Designing an antibody against a Sphaerotilaceae N-acetyltransferase

The starting design is an antibody Fv whose heavy and light variable domains, VH and VL, both rest against an N-acetyltransferase from Sphaerotilaceae.

Target: MNPPVQHNPDQNRFECSLQGALALCQYRRRDGGVDFVHTEVPEALSGQGVAAAMVRQALEWARSEGLSVRPLCSYVASYMRRHPETQDLLERGA

Starting design: VH: QVQLVQSGAEVKKPGSSVKVSCKASGGSLSNYGLSWVRQAPGQGLEWMGGIDPIDGEINYAQKFQGRVTITADESTSTAYMELSSLRSEDTAVYYCARLGSEDYSPNGMAVWGQGTMVTVSS VL: QSVLTQPPSVSGAPGQRVTISCTGGNSNSRKVLVFHWYQQLPGAAPKLLIYGLDERASGVPDRFSGSQSGTSASLAITGLQADDEADYYCQSEEVIKILNFFGGGTQLTVL

Folding the sequences together gives this model.
């Protein structure tokens, strides 16, 4: 199933509104980079691939924008760990 | 507020093993990460290993790989750390610590147990 | 075991500002490090002060602040008080590999 993920740039998040519930992946922009700071999936949406879909689209967006990534959210960090092809997005040290 | 209560002090002989327990009360260990940290007398803090909050994967510091086993029993909200083949340099206070939020990575160790003194002497 | 370097000791007078540095790691690697800071009073378990990049733990006054750049971090304490006399540890976390290291600790003396 492809959860309906939308990018809400005004609120700095990716979100999925489904079955009357809202899941989100929150970020903060920096000069040339983005920090993913919070991911939340309500219990009602649990087990439907919603977090993975949001994170996948968020990372695709970061790549298209040329942004380096700091995965400061456990879901995004875990996703990138399991998907090594995304790790070239990781911000270089100082 | 969650509290972490550890098992009592132990005196052990070299070559034996010790198993320290860490029980959460007033809260849960589920959906939170946990770490074990030790401190030898007059020395600094040393991370031994921990349980990842997202997938439950257990990771160990390389220094302890092969001697330490970390487990958890979710039904009793209790985690365990077992250190084998004890030596005198393993004399230390052993702490368990729970991460502050499952939603953040990386997380700080926000809740600490009281510590368990393990003395290894002949 | 740790590659994190802290000064062994720092001192300051009451009311002054001190900083404690924490230096480690290789710049330019694709390795995201985040630093946490702990206070340890004599005979007590460590207490989380700063986590993530610069978040203060619950109940920590705003005269404690953290910052980091690349593979280095700094803890600042302003309005120094006698009760701040303690050991301070930085801890790095590599966010992808879930590896943690503590610095050697810094003994703060309030003169």

Every structure here, and every verdict on whether an edit helps, hurts or makes no difference, is computed rather than measured. Numbering is sequential along each chain, and residues without a VH or VL label are the target's.

VH Asp52 and VH Asp55 form salt bridges with Arg81, while the third VH loop lies against Val37, His38 and Leu72. The third VL loop covers Pro71, Arg81 and Leu90, the second meets Arg70 and Leu72, and the first hydrogen-bonds to the target's tail around Gly93.

1. VH Asp103 rests on His38, and VH Ser105 skims Leu72 through Ser74. What follows from VH Asp103 to Asn with VH Ser105 to Asn? Predicted affinity hardly moves, so the starting design remains the current lead. VH Asn105 hydrogen-bonds to His38 and VH Tyr104 reaches Tyr75, but added contacts need not bring a net gain.

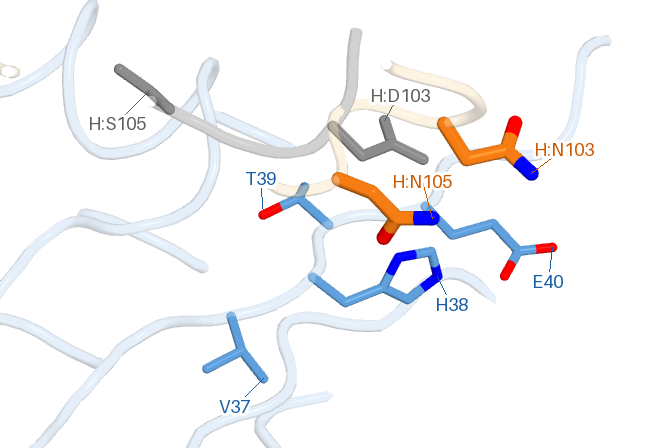
VH Asp103 to Asn and VH Ser105 to Asn near His38, with old side chains gray, new ones orange and target residues blue. Each close-up shows one of several predicted models, with close polar atoms joined by dashes; the text goes by what most predictions agree on, which may be fewer bonds.

2. VL Leu53 lies against Arg70 and Leu72, and VL Ile98 against Arg81. What about VL Leu53 to Ile with VL Ile98 to Gly? The modelled interaction is about as strong, and neither edit is kept. The pose shifts, and new polar contacts with Ser78 and Arg82 may offset lost packing at Arg70, Ser74 and Arg81.

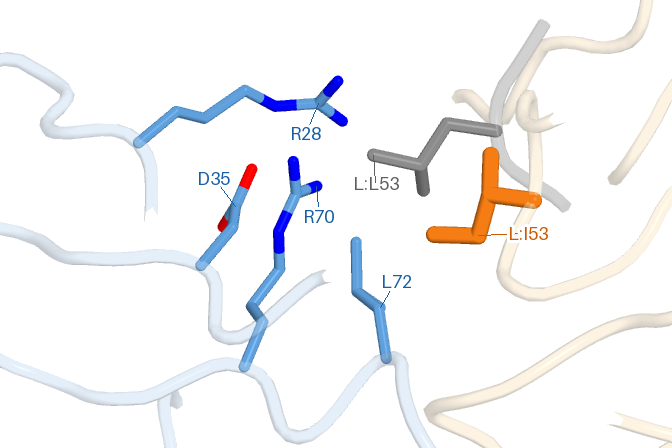
VL Leu53 to Ile beside Arg70 and Leu72.

3. Suppose we change VL Ser27 to Asn, at the fringe of Gly93 and Ala94, and VL Ile98 to Gln, against Arg81? Predicted affinity increases, and this mutant becomes the current lead. VL Asn27 only grazes Ala94, while VL Gln98 stays on Arg81. A polar amide may suit that charged neighbour, though either edit could be responsible.

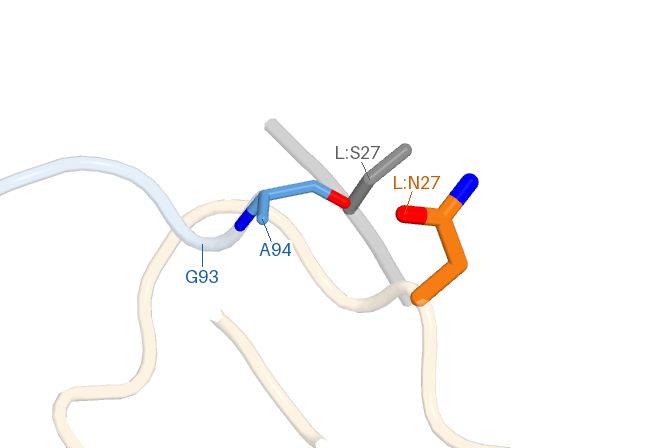
VL Ser27 to Asn near Gly93 and Ala94.

4. VH Tyr104 now lies on Thr39 and Tyr75, while VL Ile96 touches Leu90 and hydrogen-bonds through its backbone to Arg81. How do VH Tyr104 to Met and VL Ile96 to Asp fare? Predicted affinity decreases sharply, and both are dropped. The mutant cannot be placed reliably on the target. Losing an aromatic ring and putting a charge beside leucine are both plausible costs.

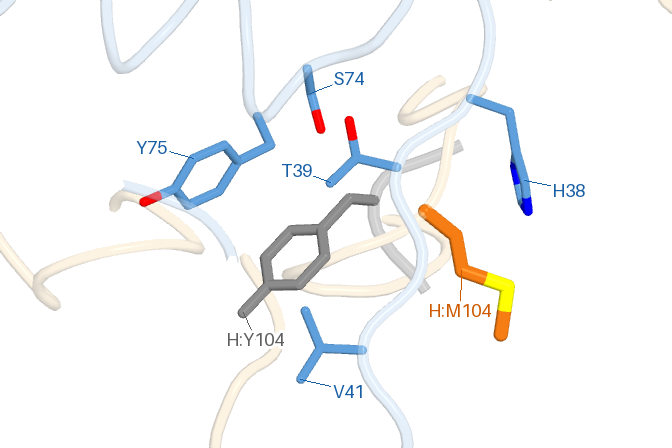
VH Tyr104 to Met with Thr39 and Tyr75.

5. What if VL Ile96 to Glu, at that same Leu90 contact, accompanies VH Asn107 to Gln, which alters a residue just brushing Ser74? The modelled interaction gets much weaker, and the current lead stands. No dependable pose emerges. This mutant and the previous one share an acid at VL 96, suggesting that the site tolerates negative charge poorly, even with Arg81 nearby.

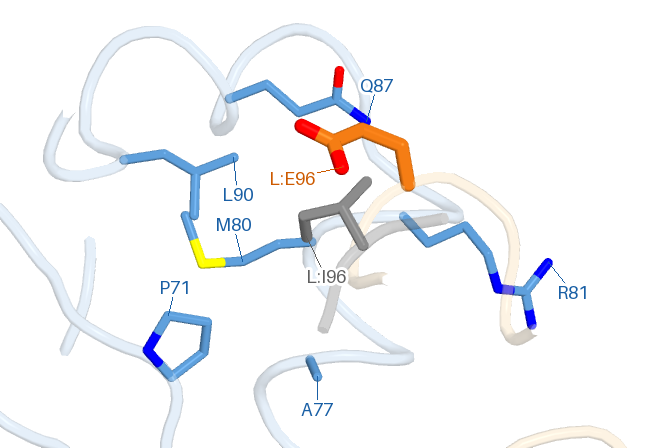
VL Ile96 to Glu with Arg81, Gln87 and Leu90.

6. With VH Tyr104 on Thr39 and Tyr75, and VL Val34 on Leu72, what comes of VH Tyr104 to Ile and VL Val34 to Leu? Predicted affinity decreases, so the pair is set aside. VL Leu34 still meets Leu72, but VH Ile104 leaves Tyr75 and scarcely reaches Thr39. A short, branched side chain probably cannot replace a broad ring.

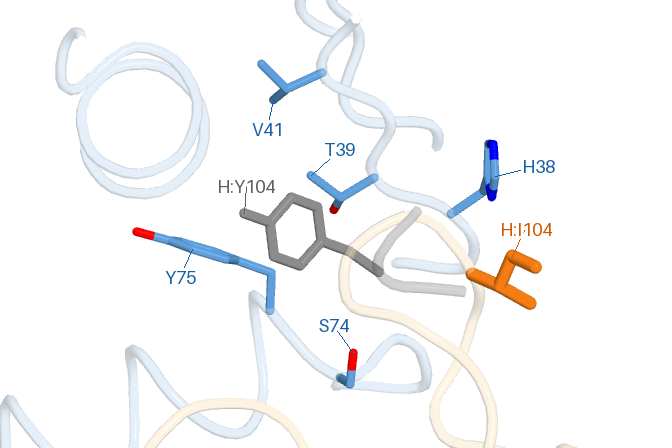
VH Tyr104 to Ile near Thr39, Ser74 and Tyr75.

7. VH Asp52 pairs with Arg81, and VH Ile54 covers Ser74, Tyr75 and Ser78. What do VH Asp52 to Phe and VH Ile54 to Thr do? They leave predicted affinity about level and are not adopted. VH Phe52 finds no lasting partner, while VH Thr54 hydrogen-bonds to Ser74. Either that bond compensates or the salt bridge contributes little.

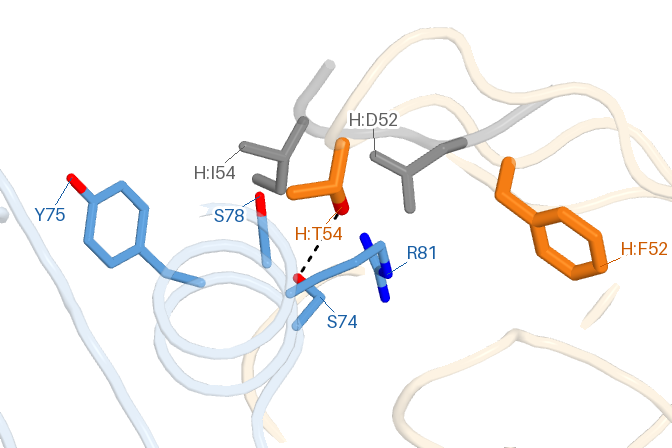
VH Asp52 to Phe and VH Ile54 to Thr near Ser74 and Arg81.

8. VH Asp55 is now only loosely near Ser78 and Arg81, and the backbone of VH Ser105 hydrogen-bonds to Ser74. How about VH Asp55 to Leu with VH Ser105 to Lys? The modelled interaction holds steady, and the current lead stays. VH Leu55 meets Arg82 and VH Glu57 pairs with Arg81, perhaps balancing lost backbone bonds to Ser74 and Arg81.

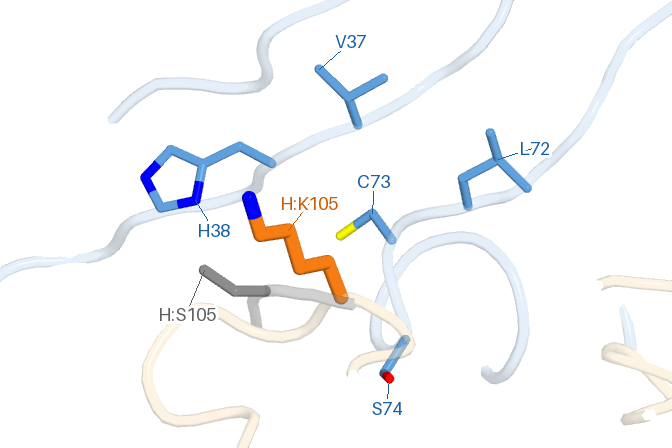
VH Ser105 to Lys near Val37, Leu72 and Ser74.

9. VH Tyr104 contacts Thr39 and Tyr75, and VH Pro106 sits against Val37, Leu72 and Cys73. Where do VH Tyr104 to Trp and VH Pro106 to Gly take us? The modelled interaction gets stronger, and both edits are carried forward. VH Trp104 keeps the old ring's partners, VH Gly106 gives up most of proline's contact, and VL Glu55 gains a salt bridge with Arg28. The larger ring may bury more surface, with glycine letting the loop adjust.

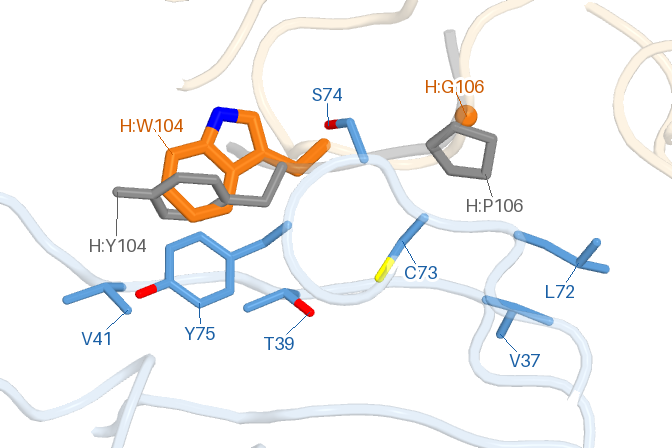
VH Tyr104 to Trp and VH Pro106 to Gly among Thr39, Leu72 and Tyr75.

10. VL Val34 and VL Leu53 both touch Leu72, the latter also Arg70. What happens with VL Val34 to Ile and VL Leu53 to Ile? Predicted affinity increases, making this the current lead. Both positions keep their partners; elsewhere VL Val32 gains Arg92 and VH Asp55 loses a salt bridge to Arg81. Since VL Ile53 appeared earlier in a neutral pair, a fuller fit of VL Ile34 against Leu72 is a tentative explanation.

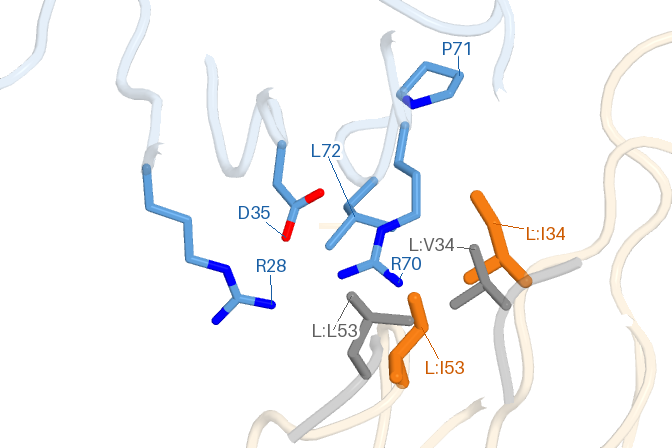
VL Val34 to Ile and VL Leu53 to Ile around Arg70 and Leu72.

11. VL Val95 nestles against Pro71 and Ala77, its backbone bonded to Arg81, which VL Gln98 also touches. What of VL Val95 to Trp with VL Gln98 to Glu? There is a large decrease in predicted affinity, and the mutant is discarded. Without a trustworthy pose, contacts cannot explain it, though tryptophan may be too bulky here.

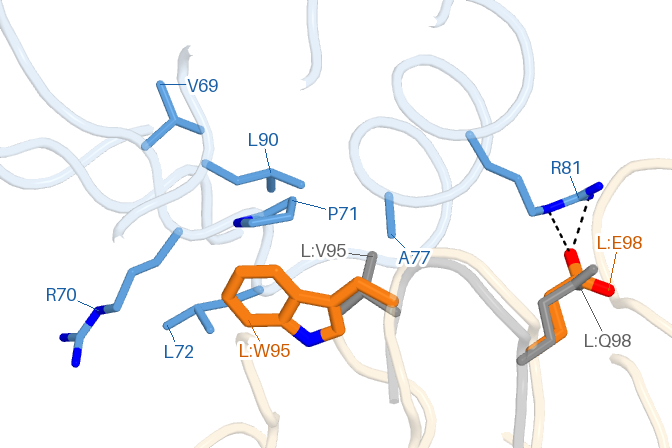
VL Val95 to Trp and VL Gln98 to Glu with Pro71, Ala77 and Arg81.

12. VH Asp103 touches His38 and the similarly charged Glu40, while VL Val32 lies on Leu90 and Arg92. How does the design respond to VH Asp103 to Pro and VL Val32 to Thr? Its modelled interaction gets stronger, and the current lead takes both edits. VL Thr32 keeps Leu90 and hydrogen-bonds to the Glu91 backbone. VH Pro103 makes little contact, but VH Trp104 now also reaches Val41 and Ala51. Relieved repulsion, a better seated ring and the new bond may all contribute.

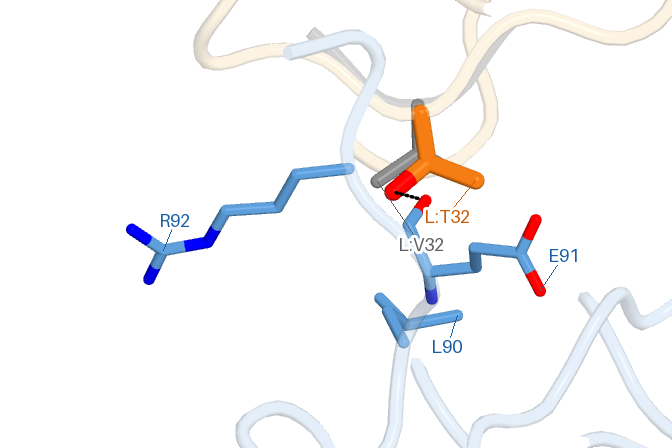
VL Val32 to Thr beside Leu90, Glu91 and Arg92.

13. VH Trp104 sits among Thr39, Val41, Ala51 and Tyr75, with a backbone bond to Thr39, and VL Ile53 meets Arg70 and Leu72. What results from VH Trp104 to Tyr and VL Ile53 to Leu? Predicted affinity decreases steeply, so neither reversion is kept. VH Tyr104 merely brushes Ser74, and VL Leu53 hardly reaches Arg70. Tyrosine fitted earlier, so the altered loop may have come to depend on tryptophan.

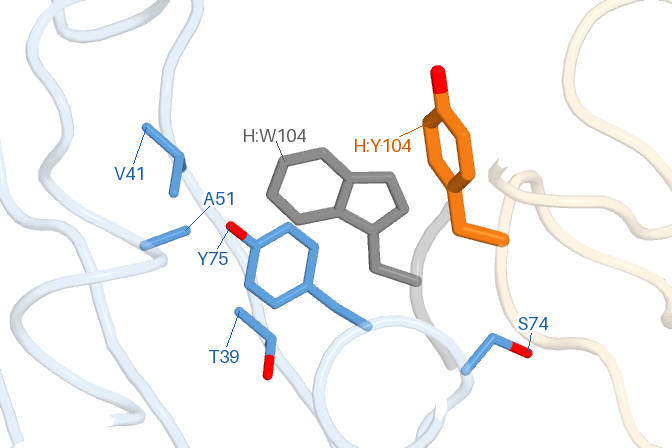
VH Trp104 to Tyr with Thr39, Val41, Ala51 and Tyr75.

14. And VH Asp52 to Ser, at the Arg81 salt bridge, together with VL Ile34 to Val, on Leu72? The modelled interaction gets weaker, leaving the current lead in place. VH Ser52 loses the bridge, although VH Asp55 forms one instead, and VL Val34 still touches Leu72. Because losing VH Asp52 was tolerated before, the smaller VL side chain seems the likelier cause.

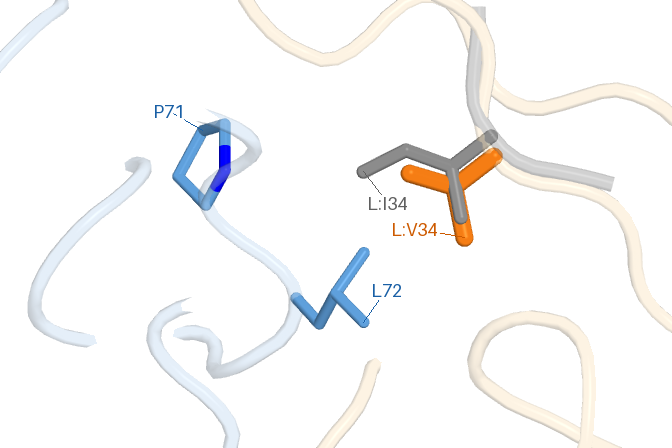
VL Ile34 to Val beside Pro71 and Leu72.

15. VL Val95 touches Pro71 and bonds through its backbone to Arg81, while VL Ile96 rests on Gln87 and Leu90. What should we expect from VL Val95 to Leu and VL Ile96 to Gln? Predicted affinity decreases greatly, and the edits are left behind. VL Leu95 keeps its contacts, and VL Gln96 loses only Gln87, which hardly explains so large a fall. A polar group beside Leu90 may again be costly.

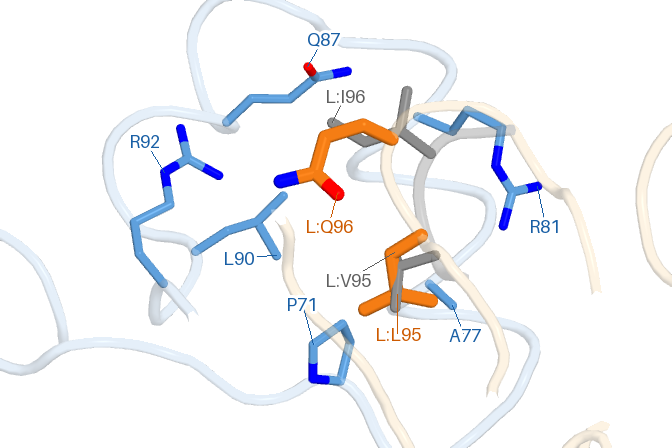
VL Val95 to Leu and VL Ile96 to Gln near Pro71, Gln87 and Leu90.

16. VH Pro103 lightly touches His38 and Thr39, as VL Gly52 does Arg28 and Leu72. What is the effect of VH Pro103 to Thr with VL Gly52 to Leu? The modelled interaction gets far weaker, and the current lead is retained. Neither new residue makes much contact, yet VH Trp104 loses its packing against Thr39, Val41 and Ala51. Proline may have been positioning that ring, though added bulk at VL 52 could also disturb the fit.

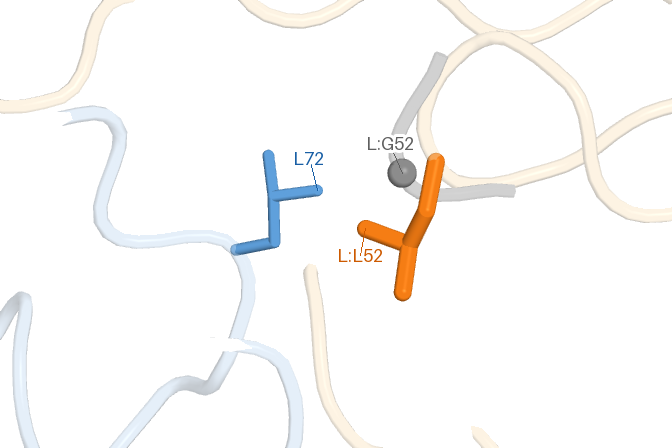
VL Gly52 to Leu near Leu72.

The best design overall is mutant 12, with a confidently modelled interface and predicted affinity far above the start. It carries Pro103, Trp104 and Gly106 in VH, and Asn27, Thr32, Ile34, Ile53 and Gln98 in VL.

Final design: VH: QVQLVQSGAEVKKPGSSVKVSCKASGGSLSNYGLSWVRQAPGQGLEWMGGIDPIDGEINYAQKFQGRVTITADESTSTAYMELSSLRSEDTAVYYCARLGSEPWSGNGMAVWGQGTMVTVSS VL: QSVLTQPPSVSGAPGQRVTISCTGGNNNSRKTLIFHWYQQLPGAAPKLLIYGIDERASGVPDRFSGSQSGTSASLAITGLQADDEADYYCQSEEVIKQLNFFGGGTQLTVL

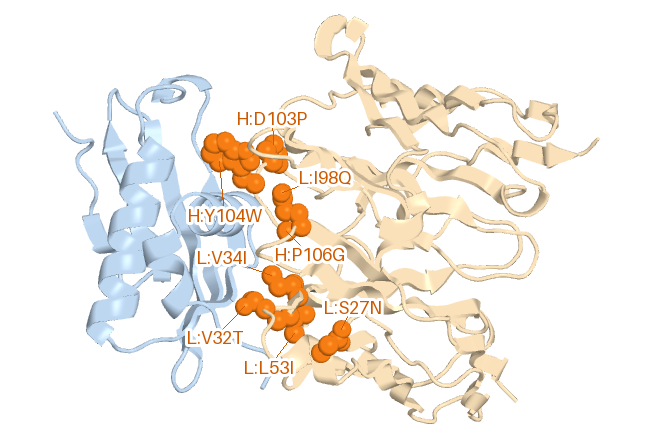
The final complex, with the target pale blue, the binder pale orange and side chains that differ from the start as orange spheres.

What does this target want? Edits came in pairs, so individual preferences remain inferences. The predictions favor tryptophan at VH 104, between proline at VH 103 and a backbone bond from VH 105 to Ser74, filling the site lined by Thr39, Val41, Ala51 and Tyr75. They favor isoleucines at VL 34 and VL 53 around Leu72, and aliphatic VL Val95 and VL Ile96 over Pro71 and Leu90. Polar partners complete the interface: VL Thr32 at the Glu91 backbone, VL Asp54 and VL Glu55 at Arg28, and VL Gln98 and the seemingly replaceable VH Asp52 at Arg81. They disfavor acidic or polar residues at VL 96, extra bulk at VL 95 or VL 52, and edits that shrink or unseat VH Trp104.